A minibinder against a DeoR-family transcriptional regulator

The target is a DeoR-family transcriptional regulator from Gammaproteobacteria, or possibly one domain of it. Its binding site consists largely of β-strands, flanked by helices and loops, and the binder is a 90-residue minibinder. None of the binders described here has been made or assayed, and all structures and effects on binding are computed.

Target sequence: MTRQCIQQVHFSKAFIGIDGWQPETGFTGRDMMRTDVVNAVLEKECEAIVLTDSSKFGAVHSYSIGPVERFNRVITDSKIRASDLMYLEHSKLTVHVVDI

Starting binder sequence: MSKKARLLLRAYIALALALDGIDVEEARKKAEEYVKALENGEKEEEKEEILKGGVIFQVGNDPIELVGVKDPEKLFEIMDEFIKENILNR

A model of the two together, with the target as the first chain:
Amino acid sequence: MTRQCIQQVHFSKAFIGIDGWQPETGFTGRDMMRTDVVNAVLEKECEAIVLTDSSKFGAVHSYSIGPVERFNRVITDSKIRASDLMYLEHSKLTVHVVDI
Amino acid sequence: MSKKARLLLRAYIALALALDGIDVEEARKKAEEYVKALENGEKEEEKEEILKGGVIFQVGNDPIELVGVKDPEKLFEIMDEFIKENILNR
């Protein structure tokens, strides 16, 4: 009943994990049930924050989460490829890259 | 609550507070207080106040599942370095 629980909870920020991202496919998930939870969270009026390690950039998985425009911020580490970072920096996302 | 889960929940709360503009050292202190209150079974009113701040959305029984990070220690590294960048290296 996870989707129904999300609809009953009030929150201002959501930290959202992803399994993959490419410019052409957007963010993607590996697990149908977890991806459905993410989509339910994105239907709420909240600040959507991707929080992930950089190994996810360049991967593609089966379940669509959506384009960068569904999110407000991304936080990832400095091992992100320059081409991926450039794409994200030219989008409307606020990008936080942290040294690790 | 496991030691790893406690540390990750604390990091999430601190990060969310810092993104709201709270000083990062204060955010770390508040996060520690919240986690201790949860572990001690403190009043539900205090829990509701923290959750109304929108810091953590819980999915199932473990709030870190929503983020999808499979290595909690990697998530710690990202969060800790973000906190350092926003205090010490502005």
């Amino acid at each position: 009943m996870t989707r129904q629980c999300i609809q009953q909870v009030h929150f201002s920020k959501a930290f959202i994990g992803i399994d993959g991202w490419q410019p052409e496919t957007g963010f993607t998930g590996r697990d149908m049930m977890r991806t459905d939870v993410v989509n339910a969270v994105l239907e709420k009026e909240c600040e959507a924050i991707v929080l992930t390690d950089s190994s996810k950039f360049g991967a593609v998985h089966s379940y669509s989460i959506g384009p960068v425009e569904r999110f407000n911020r991304v936080i990832t580490d400095s091992k992100i490829r320059a081409s991926d970072l450039m794409y994200l920096e030219h989008s409307k996302l606020t990008v936080h890259v942290v040294d690790i | 609550m496991s030691k790893k889960a406690r540390l990750l929940l604390r990091a999430y709360i601190a990060l969310a507070l810092a993104l709201d503009g709270i000083d990062v050292e204060e955010a770390r202190k508040k996060a520690e207080e919240y986690v201790k209150a949860l572990e001690n079974g403190e009043k539900e009113e205090e829990k509701e106040e923290i959750l109304k701040g929108g810091v953590i959305f819980q999915v199932g029984n473990d709030p870190i599942e929503l983020v999808g990070v499979k290595d909690p220690e990697k998530l710690f590294e990202i969060m800790d370095e973000f906190i350092k960048e926003n205090i010490l290296n502005r």

In the starting model, binder helix 1 lays Y12, L15, A16 and L19 around target F15. Binder strand 2 makes backbone hydrogen bonds to target G17, and helix 4 covers target L51, V98 and I100. Each variant is built from, and compared with, the best design so far, called the parent sequence.

Binding to the target after K70S is predicted to be about unchanged, and the parent sequence stays. In a binder loop, K70 forms a salt bridge with target D19 but also lies near the positive target R30. Serine hydrogen-bonds to D19 instead, and the pose shifts. Giving up an attraction and a repulsion together may roughly balance.

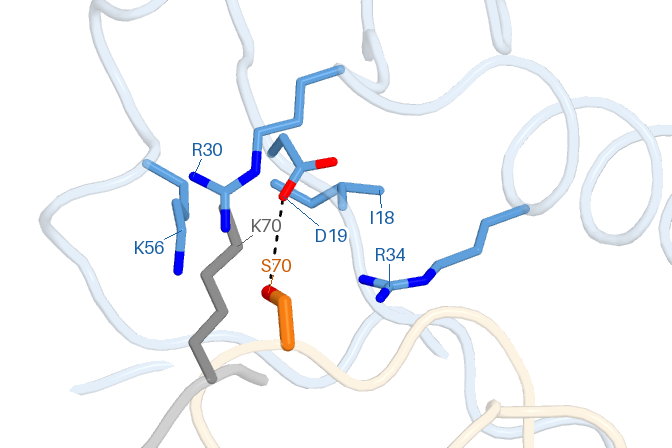
K70S, with the old side chain in gray, the new one in orange, and target residues including D19, R30 and R34 in blue. These views use one predicted model apiece and draw its polar contacts as dashes; some don't hold up in repeat predictions, and the text doesn't count them.

The modelled interaction of the L19K variant loses strength against the parent sequence. L19, in binder helix 1, rests against target K13, F15 and R73. The variant cannot be placed reliably, but lysine would plausibly suit this spot poorly, replacing a hydrophobic contact with a positive charge beside two others.

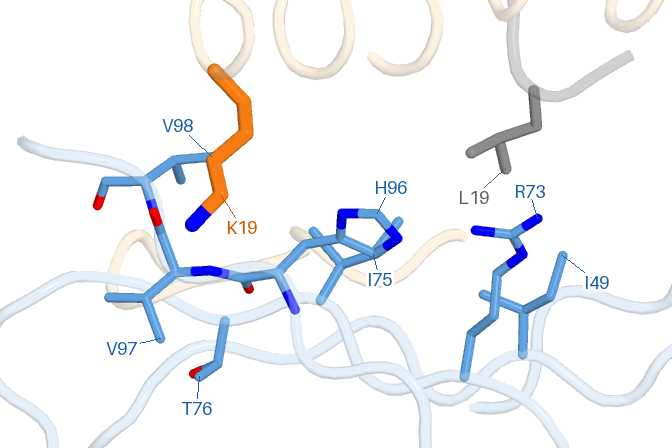
L19K laid onto the parent pose, with target residues including I49, R73 and I75.

With L15H, L66I and V69I together, predicted binding worsens. In the parent, L15 of helix 1 contacts target F15 and I75, L66 of strand 2 pairs with target G17 and touches V41, and loop residue V69 has no steady partner. No dependable arrangement emerges for the variant. A polar histidine in a hydrophobic contact is one possible cause, but the three effects cannot be separated.

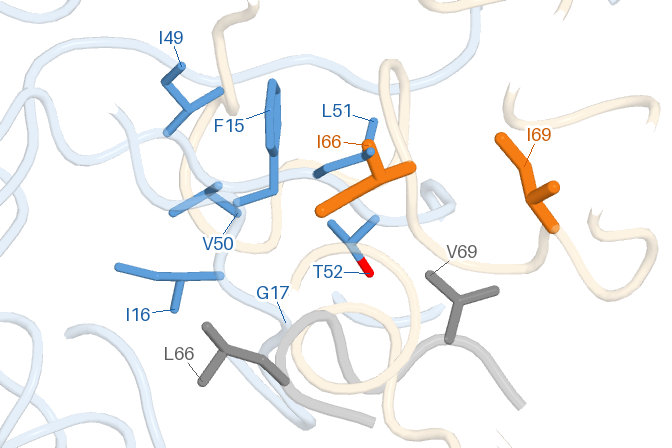
L66I and V69I laid onto the parent pose, with target residues including F15, G17 and L51.

Relative to the parent sequence, K70R is expected to make a poorer binder. Arginine retains the charge that pairs this loop position with target D19, yet the complex becomes uncertain. Since serine is tolerated, the difficulty may lie in fitting a bulkier cation near target R30.

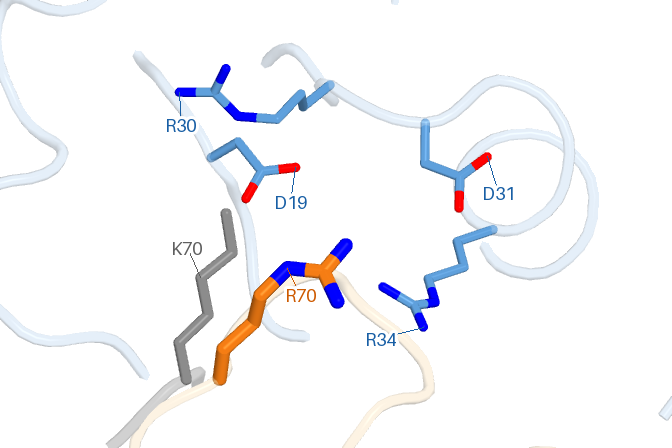
K70R with target D19, R30, D31 and R34.

The binder is changed by L75D, and the computed result is impaired binding. L75, in binder helix 4, lies against target L51. There is no trustworthy pose for the aspartate variant, but a short, charged side chain would probably lose that contact and be costly to shield from water.

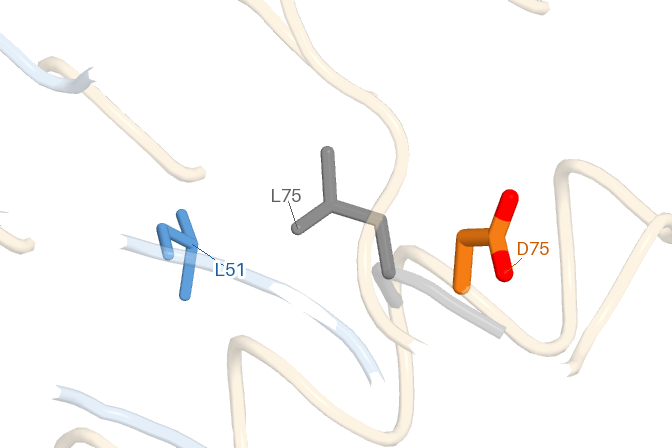
L75D laid onto the parent pose, with target L51.

Binding after the combined substitutions L15H, E65K and L66E is predicted to be reduced. Binder E65, in strand 2, only grazes target R34, whereas the two leucines meet target F15, I75 and V41. The variant has no well-defined placement. Making both leucines polar could explain the loss, though no single substitution can be blamed, and the starting design remains the parent sequence.

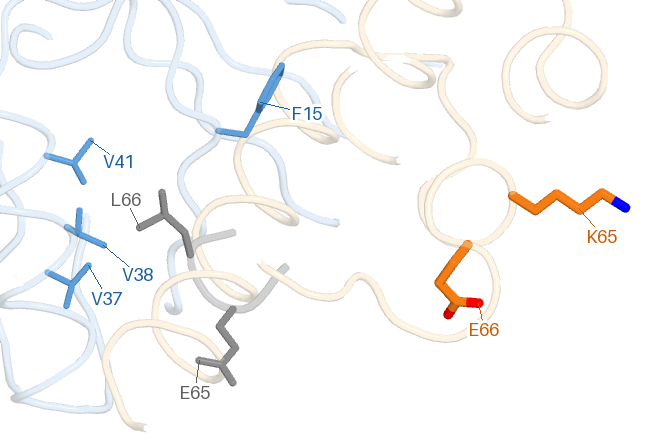
L66E and E65K laid onto the parent pose, with target F15, V37, V38 and V41.

The interaction made by the V55M variant is computed to be weaker than the parent's. V55, in binder strand 1, has only a glancing contact with target F15, and the methionine variant cannot be positioned with confidence. The contacts do not explain this loss.

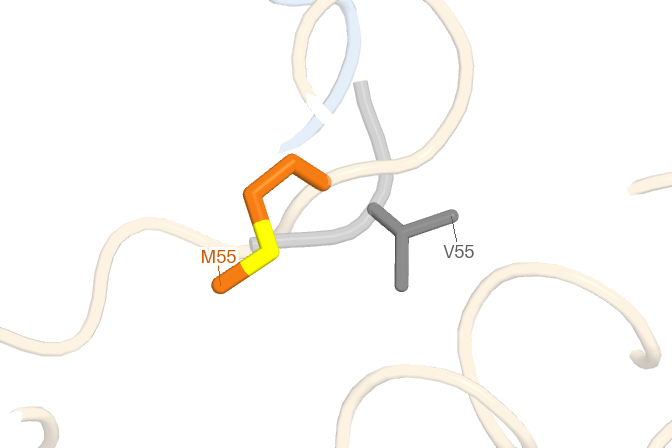
V55M, with no target residue close enough to be drawn.

With D62N, E65I and E77L together, predicted binding improves greatly, and this variant becomes the parent sequence. The pose shifts. Where binder E65 merely brushed target R34, I65 sits among target F11, A14 and V41, and its backbone hydrogen-bonds to target K13 and F15. Also in strand 2, N62 just reaches target S12, where the aspartate had no steady contact. In helix 4, L77 turns a marginal contact with target I100 into packing.

Elsewhere, binder A16, I56 and P63 gain contacts, while F57 and V67 lose their packing against target F11 and F15, respectively. Isoleucine favors β-strands and suits a hydrophobic pocket, so E65I is an attractive explanation, but the gain belongs to the three substitutions as a set.

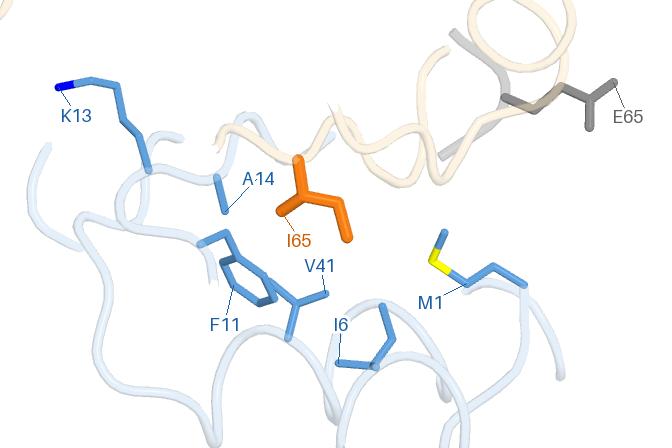
E65I, with the old binder laid onto the new pose and target residues including F11, K13, A14 and V41.

Relative to this parent sequence, E81K is predicted to make a better binder, and it is carried forward. Like the glutamate, the lysine in helix 4 lies along target V98 and I100, and it adds a hydrogen bond to the backbone of target D99. Its hydrocarbon stem appears to preserve the packing, while its positive tip probably suits this acidic end of the target chain.

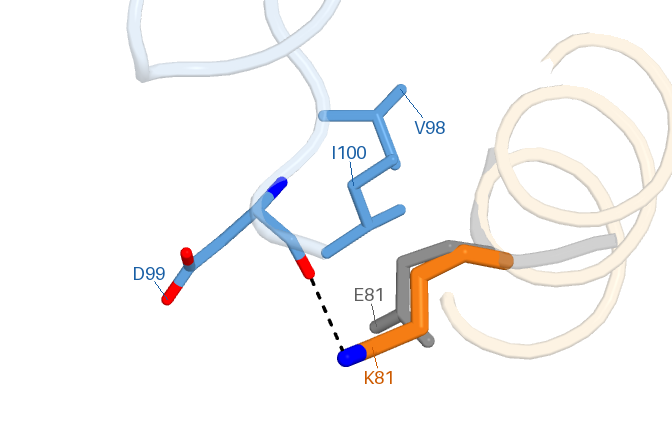
E81K with target V98, D99 and I100.

The binder is changed by Y12D, L19R and I65V, and a large impairment of modelled binding follows. In the parent's helix 1, Y12 covers target F15 and L51, and L19 meets target F15 and R73, while I65 of strand 2 occupies the pocket by target F11. The variant yields no reliable complex. It puts two charges on a hydrophobic face and shortens the pocket residue, any of which might contribute. The arginine recalls the unfavorable lysine at position 19.

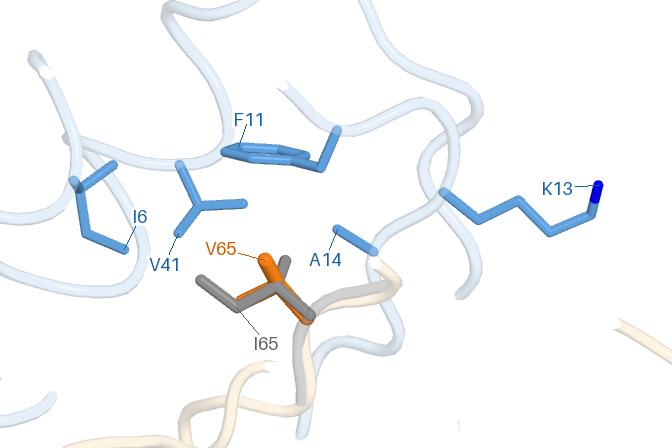
I65V with target I6, F11, K13, A14 and V41.

Binding to the target after P63K is predicted to be improved, and the substitution joins the parent sequence. In strand 2, binder P63 touches target H10 and F11 and hydrogen-bonds to S12. Lysine gives up the H10 contact, keeps the others and adds a backbone hydrogen bond with target K13. Binder N62 also gains a hydrogen bond to target S12. Proline restricts the backbone and lacks an amide hydrogen, so the benefit probably owes more to strand pairing than to charge.

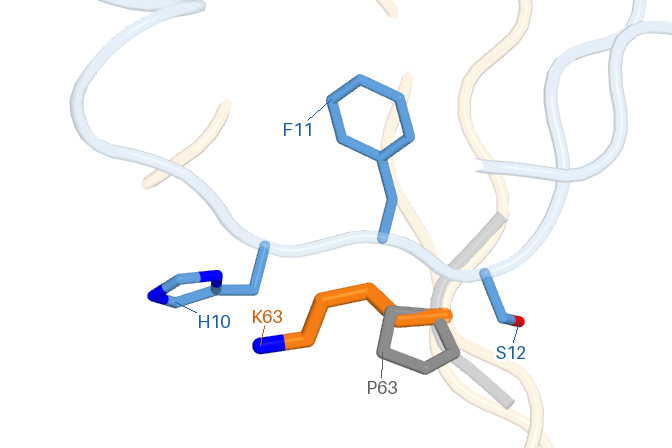
P63K with target H10, F11 and S12.

The modelled interaction of the L66I variant keeps about the strength of the parent sequence, which is retained. In the present pose, either side chain at this strand 2 position lies against target F15, suggesting that the contact tolerates a change in branching. The earlier loss involving L66I may therefore stem from its companion substitutions, although the parent and pose were different then.

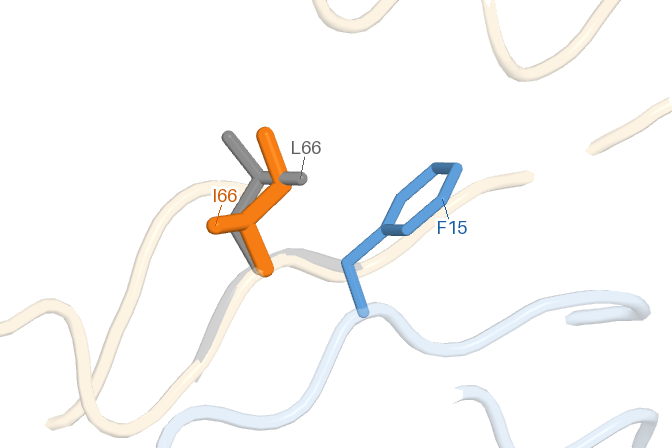
L66I with target F15.

With K70S, now made in the current parent sequence, predicted binding holds, and the substitution is not adopted. The loop lysine packs against target D19 and forms a salt bridge with it, close to target R30 and R34. Serine scarcely reaches target D19 and K56. Again the salt bridge seems to bring little net benefit in such positive surroundings.

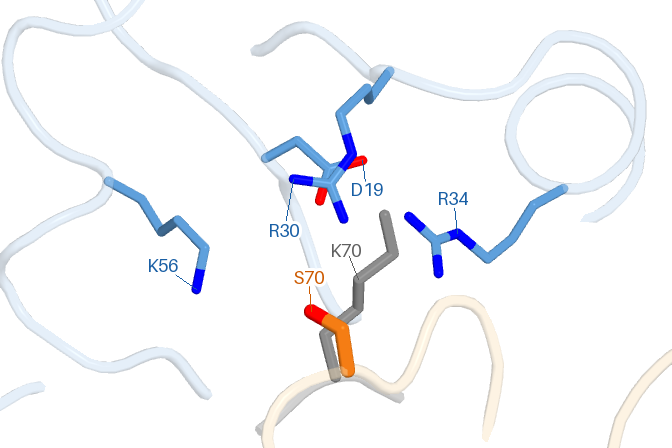
K70S with target D19, R30, R34 and K56.

Relative to the parent sequence, N62L is expected to make a roughly equivalent binder, so asparagine stays. Its hydrogen bonds from strand 2 to target S12 and K13 give way to leucine packing against the same residues. One kind of contact may compensate for the other.

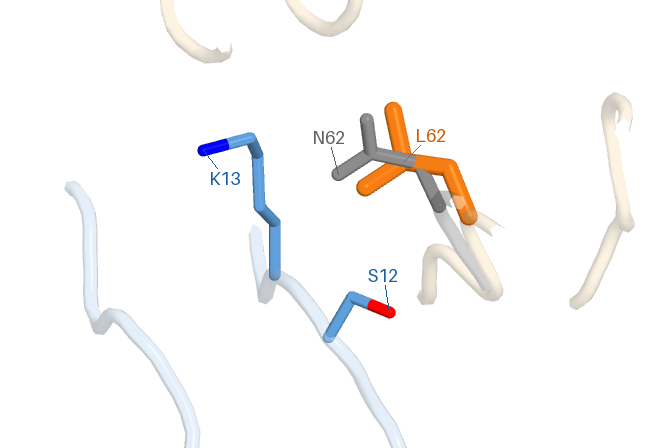
N62L with target S12 and K13.

The binder is changed by K74R, with no clear net effect on computed binding, and lysine is kept. In helix 4, both residues lie against target D53 and form a salt bridge with it, and arginine adds another to target D77. The extra pairing may do little more than repay the cost of displacing water and ordering the side chain.

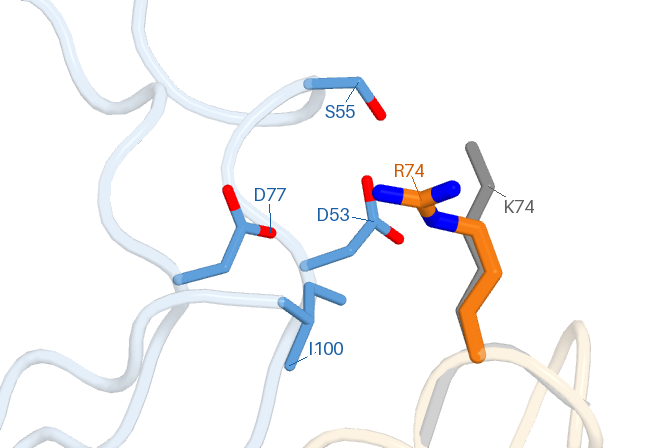
K74R with target D53, S55, D77 and I100.

The interaction made by the K81W variant is predicted to be far weaker than that of the parent sequence. Tryptophan still touches target I100 from helix 4, but loses both the packing against V98 and the hydrogen bond to the D99 backbone. Glutamate also lacked that bond, so the large drop may additionally reflect a rigid ring fitting poorly where flexible chains lie well.

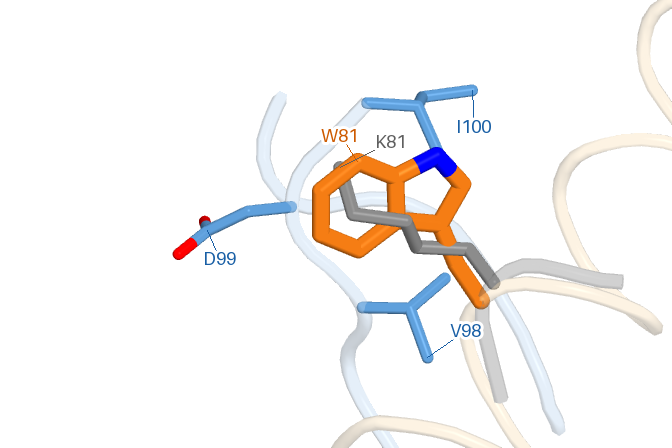
K81W with target V98, D99 and I100.

The best design overall carries D62N, P63K, E65I, E77L and E81K. It is predicted to bind far better than the starting design, and its interface is modelled with confidence.

Final binder sequence: MSKKARLLLRAYIALALALDGIDVEEARKKAEEYVKALENGEKEEEKEEILKGGVIFQVGNNKIILVGVKDPEKLFLIMDKFIKENILNR

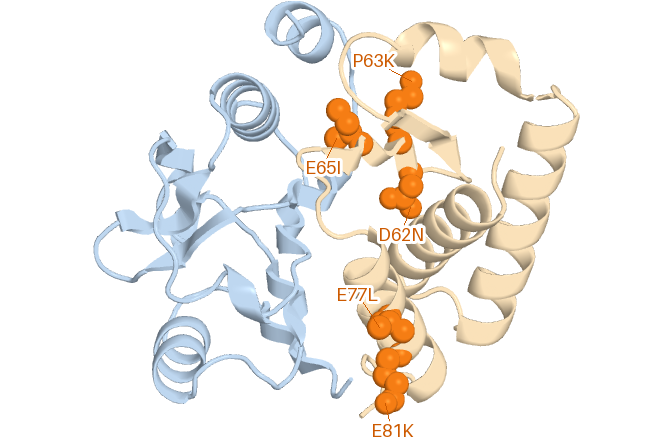
The whole final complex, with the target in pale blue, the binder in pale orange, and the side chains that differ from the start as orange spheres.

For this target, the predictions favor a binder strand, spanning positions 63 to 67, that pairs with the target backbone from S12 to G17. It fares better with lysine than proline at 63, and in the best model it directs hydrophobic I65 and V67 toward target F11, A14, V37 and V41. Alongside it, binder Y12, L15 and L19 provide hydrophobic cover for target F15, while L75, L77, I78 and F82 extend that cover over target L51, V98 and I100. At binder position 81, the favored residue is lysine, which both packs and donates a hydrogen bond.

Binder positions 62, 66, 70 and 74 allow some latitude, accepting leucine, isoleucine, serine and arginine, respectively, without predicted gain. The predictions disfavor lysine at 19 and aspartate at 75, both charges on the hydrophobic face, as well as the larger side chains methionine at 55, arginine at 70 and, especially, tryptophan at 81.